# Designing a nanobody against RraB

How does a binder grip a surface where hydrophobic side chains lie among many negative charges? Burying the first can be favorable, but burying the second costs water contacts that must be replaced. This site on the ribonuclease E inhibitor RraB, from Thalassotalea euphylliae, poses that problem across helices and strands. The binder is a 117-residue nanobody. All structures and binding outcomes here are computed predictions, and none comes from an assay.

Target sequence: MSFPNDETGNVLQEMQQAGIELNEMHDVVFFQLFEQKAQAEQLVAHLQAVAPDMVVELHPDETPNVWDVDCTVRMVPSYEGIVAQEAEFEQLAAKFSGYNDGWGIEA

Starting nanobody: QVQLVESGGGLVQSGDSLRLSCTASGRTLLFNGMGWYRQAPGKRRELVADINLAGKTNYADSVKGRFTISRDNTKDTVYLQMNSLKPEDTAVYYCNAIRPITRRRYWGKGTQVTVSS

The predicted pose of the binder on its target:
């Protein structure tokens, strides 16, 4: 399977080369950052309302005064799926003054 | 939350070998890269070796031919085999992991390696 030659595609290519079955369901964690806990709590409350089955965790970051919201999505991690989910989280985080901070596949 | 835990440090003599290991715990991710840095007293933390998910390695010139990095993706663990140790290898060795896209780095607390002459 070939992937586009960009950062996301290169990561997926490396995962495939490492033997990860990218055509199967995985728990994919999408990370969001906030500079105020109340803003992070607003995203969590929103997600609890619109996506009640999503696993969402809020915790302090190692960087002082930074808060993480970790959103776990069970999905097939196709290139198009990852890009679409990142774009959706980028818009949602921005509504509450947060930012995307990447993603990872849970082992 | 991701936590990296190093082990395998200690006091050895010049010419000895050590094997460091570092395991991710808490949230277990398929990290884009894992590696080892070291910091001697009064010096900057420096890259020793790193390895990506596909197994491609990179080494500092000072350790090439003596150190070997490897990883076990099934255990979320990275290893550093250190052969022909020298007193100048004395440092705290830190494990590092990087997740995709943002290059967010996770660091261990470090393990001391001391090489006596």
């Amino acid at each position: 399977m070939s992937f586009p030659n960009d950062e996301t595609g290169n990561v997926l290519q490396e995962m495939q080369q490492a033997g990860i079955e990218l055509n199967e369901m995985h728990d994919v964690v999408f990370f969001q950052l906030f500079e105020q806990k109340a803003q992070a709590e607003q995203l969590v409350a929103h997600l609890q309302a619109v996506a009640p089955d999503m696993v969402v965790e809020l915790h302090p970051d190692e960087t002082p005064n930074v808060w993480d919201v970790d959103c776990t999505v069970r999905m097939v991690p196709s290139y198009e799926g990852i890009v679409a989910q990142e774009a959706e989280f980028e818009q949602l985080a921005a509504k509450f003054s947060g930012y995307n901070d990447g993603w990872g596949i849970e082992a | 939350q991701v936590q990296l835990v190093e082990s395998g440090g200690g006091l050895v003599q010049s010419g000895d070998s050590l094997r460091l290991s570092c395991t991710a715990s808490g949230r277990t991710l398929l990290f884009n890269g894992m590696g080892w840095y070291r910091q001697a007293p009064g010096k900057r933390r420096e890259l020793v070796a790193d390895i990506n998910l596909a197994g491609k390695t990179n080494y500092a010139d000072s350790v090439k031919g003596r150190f070997t990095i490897s990883r076990d993706n099934t255990k979320d663990t990275v290893y550093l085999q250190m052969n022909s140790l020298k007193p100048e290898d004395t440092a705290v060795y830190y494990c590092n992991a990087i997740r995709p896209i943002t290059r967010r780095r996770y660091w261990g607390k470090g393990t001391q390696v001391t090489v006596s002459s």

Numbering runs sequentially along each chain, without an antibody scheme. Target residues are labelled as such, and all others belong to the binder.

At the start, the binder's CDR1 loop lies against the target's strands and C-terminal end, CDR2 meets a helix, and CDR3 sits around target Asp101 and Trp103. Each round edits the running best and is compared with it.

## Where CDR2 and CDR1 meet the target

What does Asn52→Ala do in CDR2? Predicted binding is stronger. Both residues only graze target Glu14, but neighbouring Leu53 and Ala54 now form backbone hydrogen bonds to it. Trimming the side chain may let the loop settle against the helix. Ala52 enters the running best.

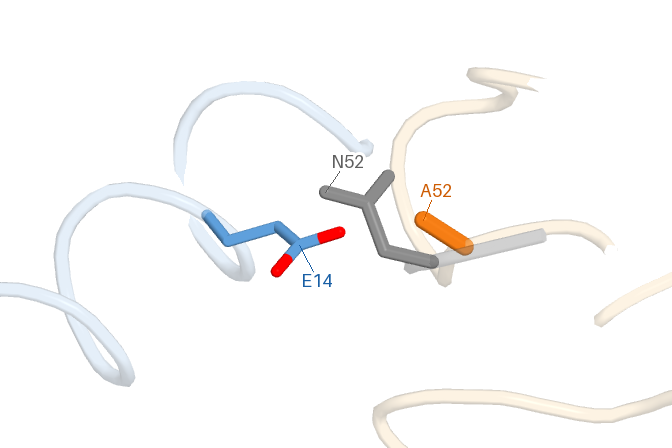
Asn52→Ala beside target Glu14, with the old side chain gray, the new one orange and target residues blue. These views use one predicted model apiece and draw its polar contacts as dashes; the text goes by what most predictions agree on, which may be fewer bonds.

How does Leu29→Phe fare in CDR1? It comes out behind in the prediction. Leucine packs against target Phe31, Gly104 and Glu106. Phenylalanine keeps Phe31 and reaches target Val29 but leaves the other two, while Leu30 loses target Ala107. The rigid ring may fit this space less well, and Leu29 stays.

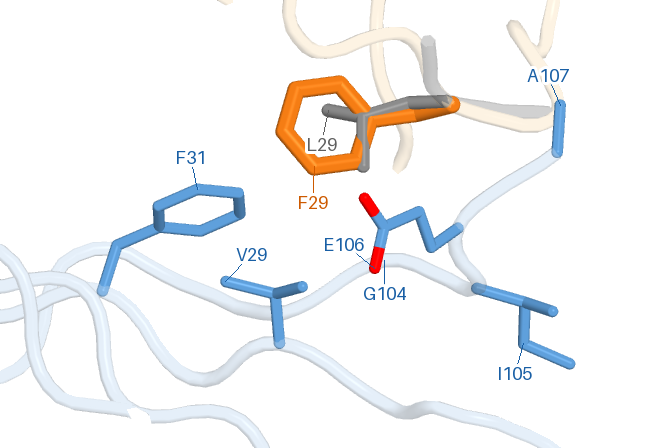
Leu29→Phe with target Val29, Phe31 and Gly104 through Ala107.

What follows from Ala54→His in CDR2? The modelled interaction gets weaker. Histidine hydrogen-bonds to target Glu14, but the backbone bonds from positions 53 and 54 to that residue disappear. A bulkier side chain may displace the loop, so the new bond comes at a price. Ala54 is kept.

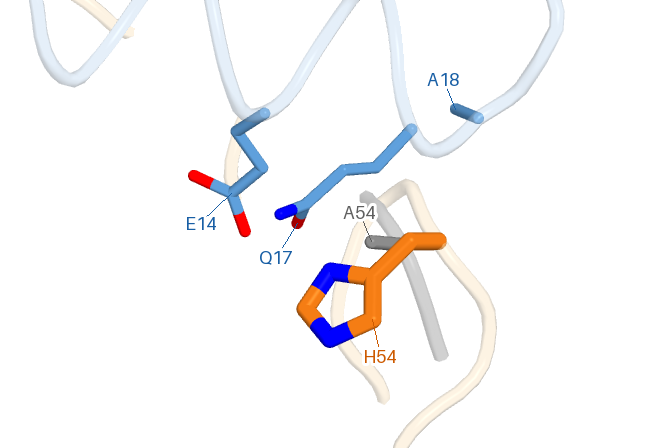
Ala54→His near target Glu14, Gln17 and Ala18.

## Across the three loops

What happens when Leu29→Phe, Leu53→Phe and Thr102→Ser come together? They are predicted to diminish binding greatly. Phe29 again reaches target Val29 and leaves Glu106. Leu53 lies against target Glu14, Met15 and Ala18, whereas Phe53 keeps only Ala18 and loses the backbone bond to Glu14. In CDR3, Ser102 retains part of threonine's hydrogen bonding to target Asp101. Poorer packing on the helix may add to the cost of Phe29, but the shares cannot be separated. None of the edits is kept.

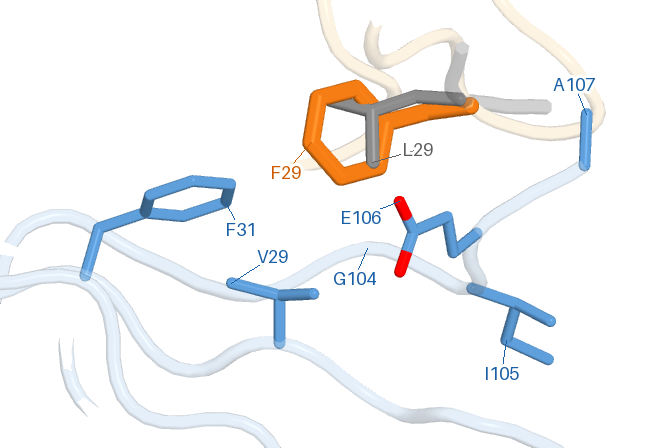
Leu29→Phe, one of this round's edits, with target Val29, Phe31 and Gly104 through Ala107.

What about Thr28→Ile in CDR1 with Arg99→Lys and Arg104→Leu in CDR3? Predicted binding is far weaker, and the nanobody has no reliable placement on the target. Before the edits, Thr28 pairs its backbone with target Ala107, Arg99 forms a salt bridge with target Asp101, and Arg104 bridges to target Asp61 and Asp101. Leucine cannot pair with those acids, but without a trustworthy structure the cause remains open. The set is dropped.

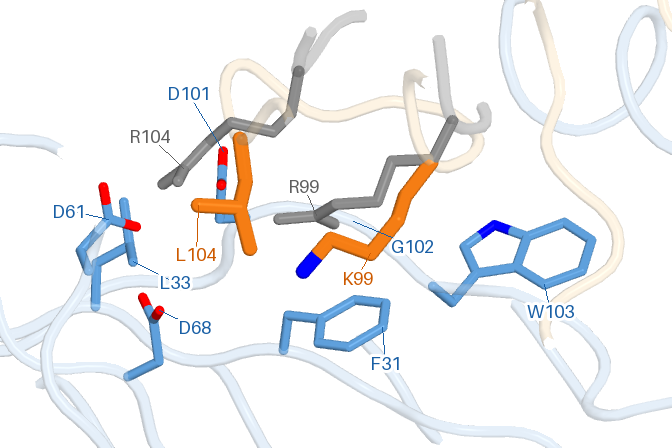
Arg99→Lys and Arg104→Leu near target Phe31, Asp61, Asp68 and Asp101.

What is the effect of Arg27→Met in CDR1? It comes out far behind in the prediction, again with an uncertain binding position. Arginine packs on target Val29 and Phe31 and forms salt bridges with target Glu57, Asp70 and Glu106. Methionine is also long and flexible, but it offers those acids no hydrogen-bond donor, which may explain the loss. Arg27 remains.

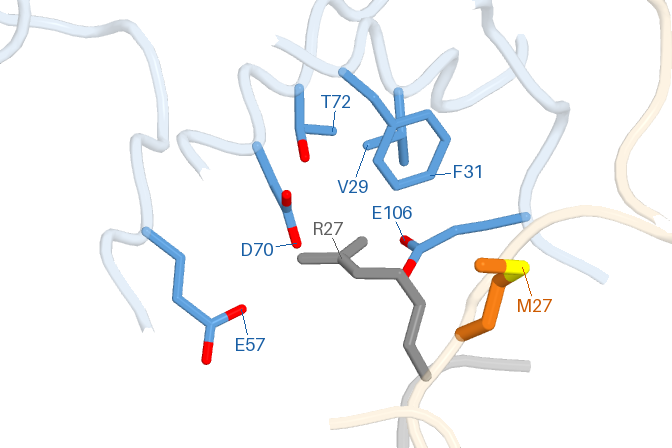
Arg27→Met, laid onto the earlier design's pose, near target Glu57, Asp70 and Glu106.

How do Arg27→Tyr, Thr102→Gly and Arg104→Pro perform together? The modelled interaction gets much weaker. Tyrosine keeps the packing on target Val29 and Phe31 and hydrogen-bonds to target Asp70, though the salt bridges go. Gly102 only brushes target Asp101, and Pro104 makes no lasting contact. Removing polar partners from both acidic patches at once is a plausible cause, with no single edit clearly responsible. The running best stands.

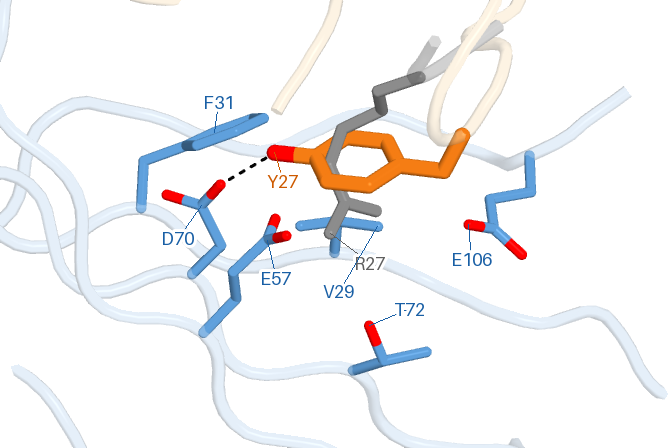
Arg27→Tyr among target Val29, Phe31, Glu57, Asp70 and Glu106.

What comes of Ile101→Arg, Thr102→Ser and Arg104→Asn, all in CDR3? They are predicted to boost binding. Isoleucine packs on target Glu7, Gly102 and Trp103. Arginine still packs on Glu7 and Trp103 and adds salt bridges to target Glu7 and Glu86. Ser102 keeps a hydrogen bond to target Asp101, and Asn104 offers one in place of arginine's salt bridges. Pro100 also gains packing and a backbone pairing with target Trp103.

Positive charge may be better placed at 101 than at 104, although the result belongs to the whole set. All three edits are carried forward.

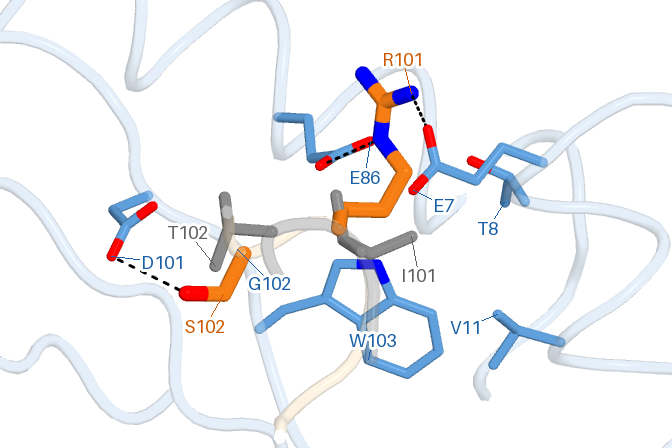
Ile101→Arg and Thr102→Ser near target Glu7, Glu86, Asp101 and Trp103.

## CDR1 along the strands and helix

How does Leu29→Phe behave alongside this CDR3? Predicted binding is much weaker. Phenylalanine keeps leucine's contacts with target Phe31 and Gly104 and adds target Val29. However, Arg27 loses its salt bridge to target Asp70, and Arg101 no longer packs on target Trp103. As before, the ring seems to unsettle other contacts, so leucine is retained.

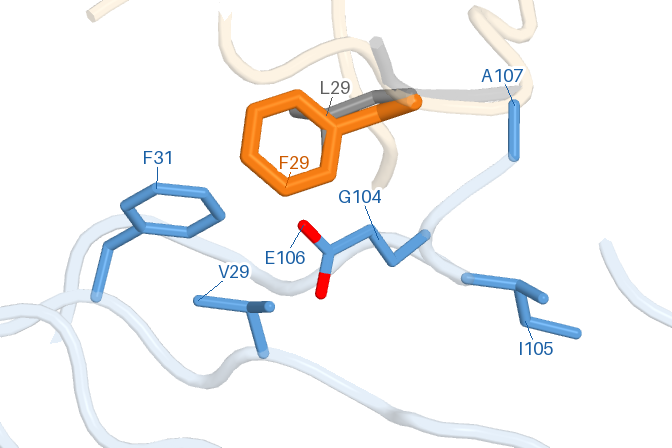
Leu29→Phe in the updated design, with target Val29, Phe31 and Gly104 through Ala107.

What does Arg27→Gln change? Predicted binding is about the same. Arginine's salt bridges and its packing on target Val29 give way to a hydrogen bond with target Glu106. A positive charge here is therefore dispensable in this modelled design. Glutamine may suit the acidic surroundings better than methionine because it donates hydrogen bonds, though the different CDR3 could also matter. The running best keeps Arg27.

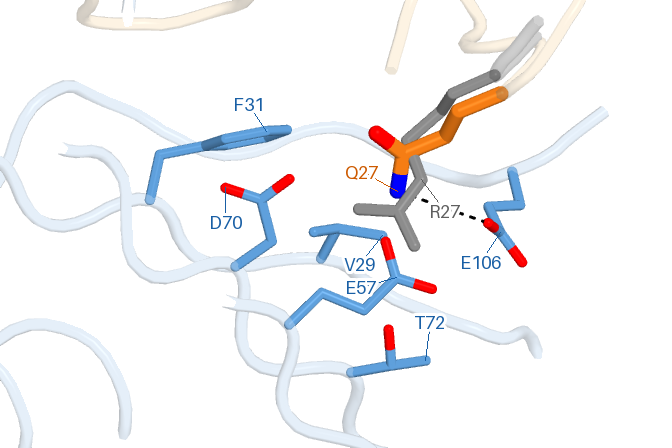
Arg27→Gln near target Glu57, Asp70, Thr72 and Glu106.

What happens with Asn32→Pro? It comes out ahead in the prediction. Asparagine hardly reaches target Val11 and Glu14, while proline packs against Val11. Ala54 also settles onto target Gln17 and Ala18, although Arg101 loses its salt bridge to target Glu7. Proline's nonpolar ring suits valine, and its restricted backbone may steady the loop. Pro32 joins the running best.

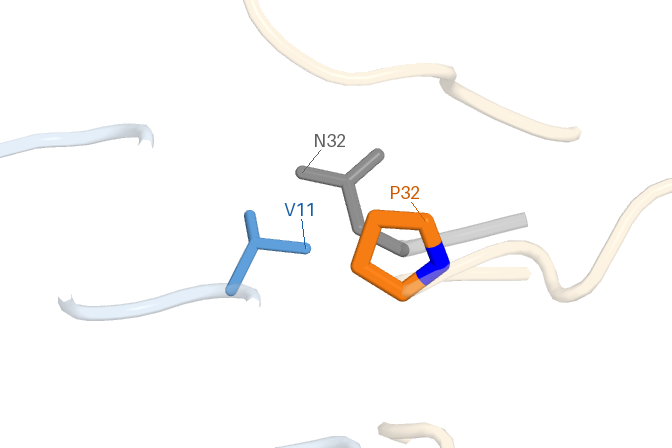
Asn32→Pro beside target Val11.

## The strand edge and the neighbouring helix

How do Leu30→Ile, Pro100→Ser and Asn104→Arg fare as a group? They are predicted to diminish binding sharply. Ile30 preserves leucine's packing on target Ile20, Ile105 and Ala107 and adds target Met15. Arg104 restores salt bridges to target Asp61 and Asp101, where asparagine makes only slight contact. Ser100 hydrogen-bonds to the backbone of target Trp103 but loses proline's packing on that residue and on target Val11. Arg27 also loses target Val29 and Asp70.

Losing proline's packing and rigidity may outweigh the added contacts, but that edit is not tested alone. The group is set aside.

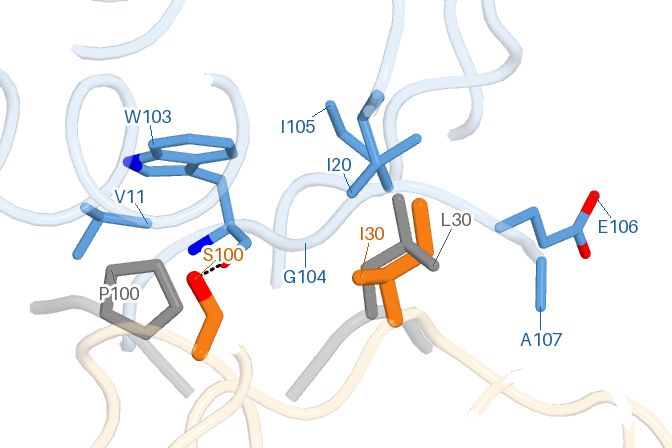
Leu30→Ile and Pro100→Ser near target Val11, Ile20, Trp103, Ile105 and Ala107.

What does Arg99→Lys do by itself? The modelled interaction is essentially unchanged. Lysine, like arginine, packs on target Phe31 and makes both a salt bridge and a hydrogen bond to the backbone of target Asp101. Either long, positive side chain appears to serve. This suggests that the earlier loss involving Lys99 owes more to its companion edits, though the background differs. Arg99 stays.

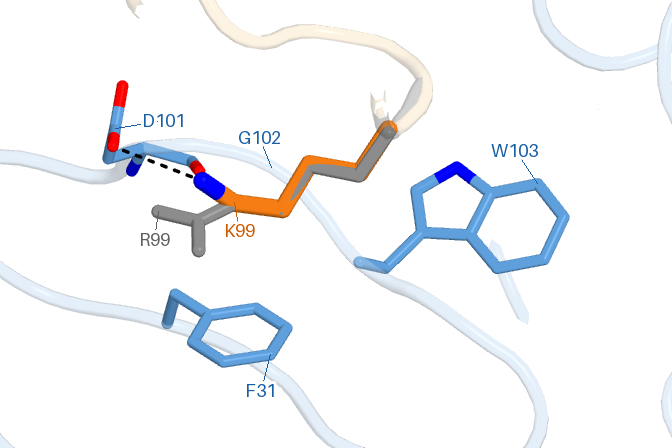
Arg99→Lys beside target Phe31 and Asp101.

What about Ala52→Thr in CDR2? It comes out roughly level in the prediction. Threonine makes a hydrogen bond to target Glu14, which alanine scarcely touches, while Ala54 loses its packing on target Ala18. The two changes may offset each other. The position evidently has room for a compact polar residue, but the running best retains alanine.

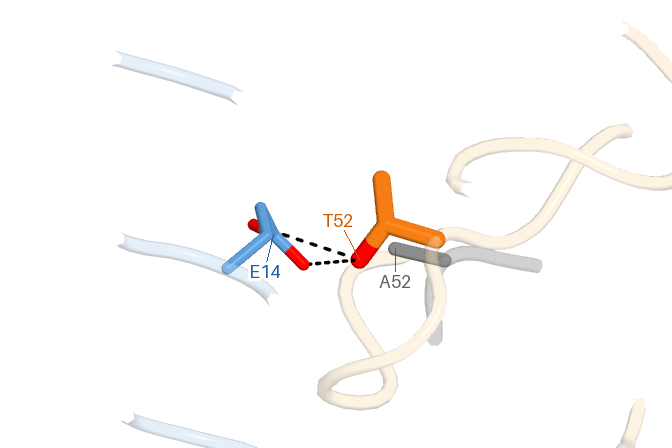
Ala52→Thr beside target Glu14.

What follows from Ala52→Asn, Arg101→Ile and Ser102→Thr, each restoring a starting residue? Predicted binding is far weaker. Asn52 still only grazes target Glu14, and the backbone bonds from Leu53 and Ala54 to it vanish, mirroring the first round. Ile101 packs on target Glu7 and Thr8 but lacks arginine's salt bridge to target Glu86, packing on target Trp103 and backbone pairing with target Gly102. Thr102 keeps a hydrogen bond to target Asp101. The losses point toward positions 52 and 101 without apportioning the effect, and the reversions are not kept.

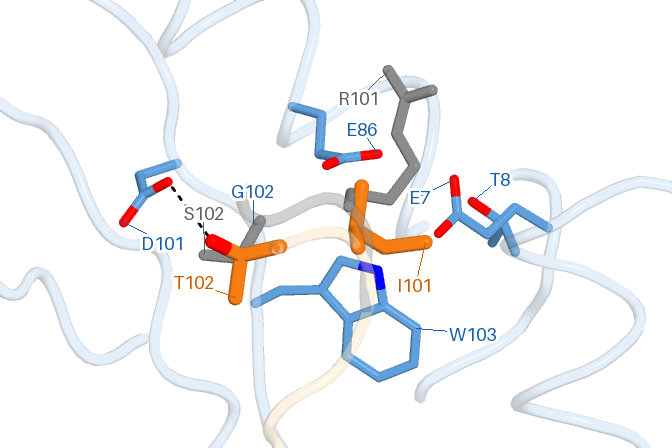
Arg101→Ile and Ser102→Thr near target Glu7, Thr8, Glu86, Asp101 and Trp103.

What is the result of Thr28→Asn, Leu30→Gln and Ala54→Asp? The variant comes out far behind in the prediction. Asn28 preserves threonine's contacts with target Ala107. Gln30 keeps its backbone pairing with target Ile105 and its packing on target Ile20, but stops packing on Ile105 and Ala107. Asp54 brings a negative charge close to target Glu14, and the loop's backbone bonds to that residue are lost. A polar group in a hydrophobic patch and repulsion between acids could both contribute. These edits are discarded.

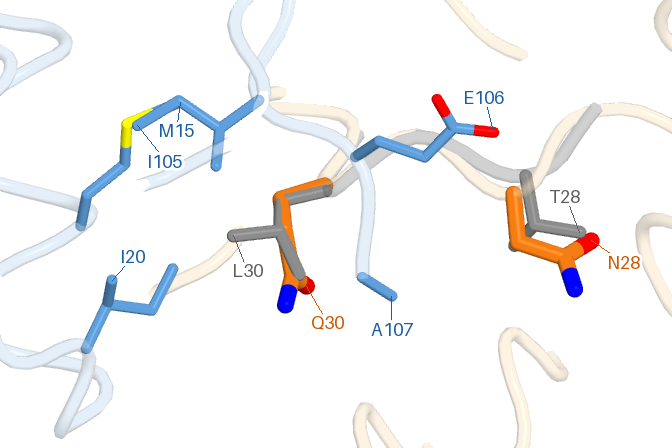
Leu30→Gln and Thr28→Asn near target Met15, Ile20, Ile105 and Ala107.

## What this target wants from a binder

The overall best design carries Asn32→Pro, Asn52→Ala, Ile101→Arg, Thr102→Ser and Arg104→Asn. Its predicted binding is far stronger than that of the starting nanobody, and its interface is modelled with confidence.

Final nanobody: QVQLVESGGGLVQSGDSLRLSCTASGRTLLFPGMGWYRQAPGKRRELVADIALAGKTNYADSVKGRFTISRDNTKDTVYLQMNSLKPEDTAVYYCNAIRPRSRNRYWGKGTQVTVSS

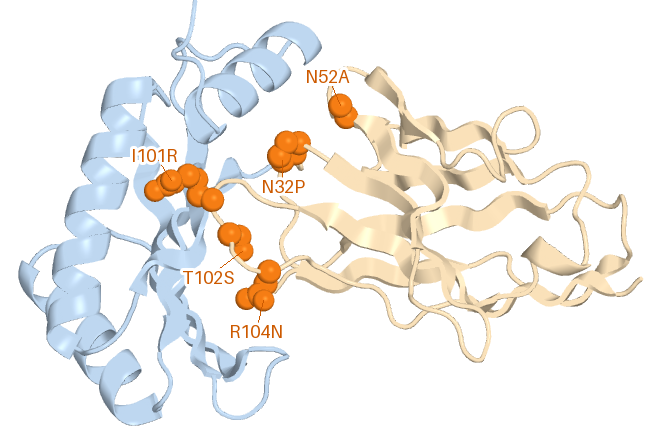
The final complex, with the target pale blue, the binder pale orange and side chains that differ from the start as orange spheres.

In CDR1, the predictions favor nonpolar residues that fit closely: Leu29 on target Phe31, Leu30 on target Ile20, Ile105 and Ala107, and Pro32 on target Val11. The backbones of positions 28 and 30 pair with the target's C-terminal stretch. Position 27 faces acids and accepts arginine or glutamine.

In CDR2, they favor alanine or threonine at 52, leucine at 53 and alanine at 54, an arrangement that lets the loop's backbone bond to target Glu14.

In CDR3, they favor arginine or lysine at 99 and a small hydroxyl-bearing residue at 102, both facing target Asp101. Pro100 packs on target Val11 and Trp103, and Arg101 reaches target Glu86, while position 104 can do without a charge. Support for the choices at 53 and from 100 to 104 comes from grouped edits and is less certain.

The predictions most directly disfavor phenylalanine at 29, methionine at 27, histidine at 54 and asparagine at 32 or 52. More tentatively, they argue against polar residues at 30 and 100 and an acid beside target Glu14. An added contact is worth little in these models if it disturbs the packing and backbone bonds around it.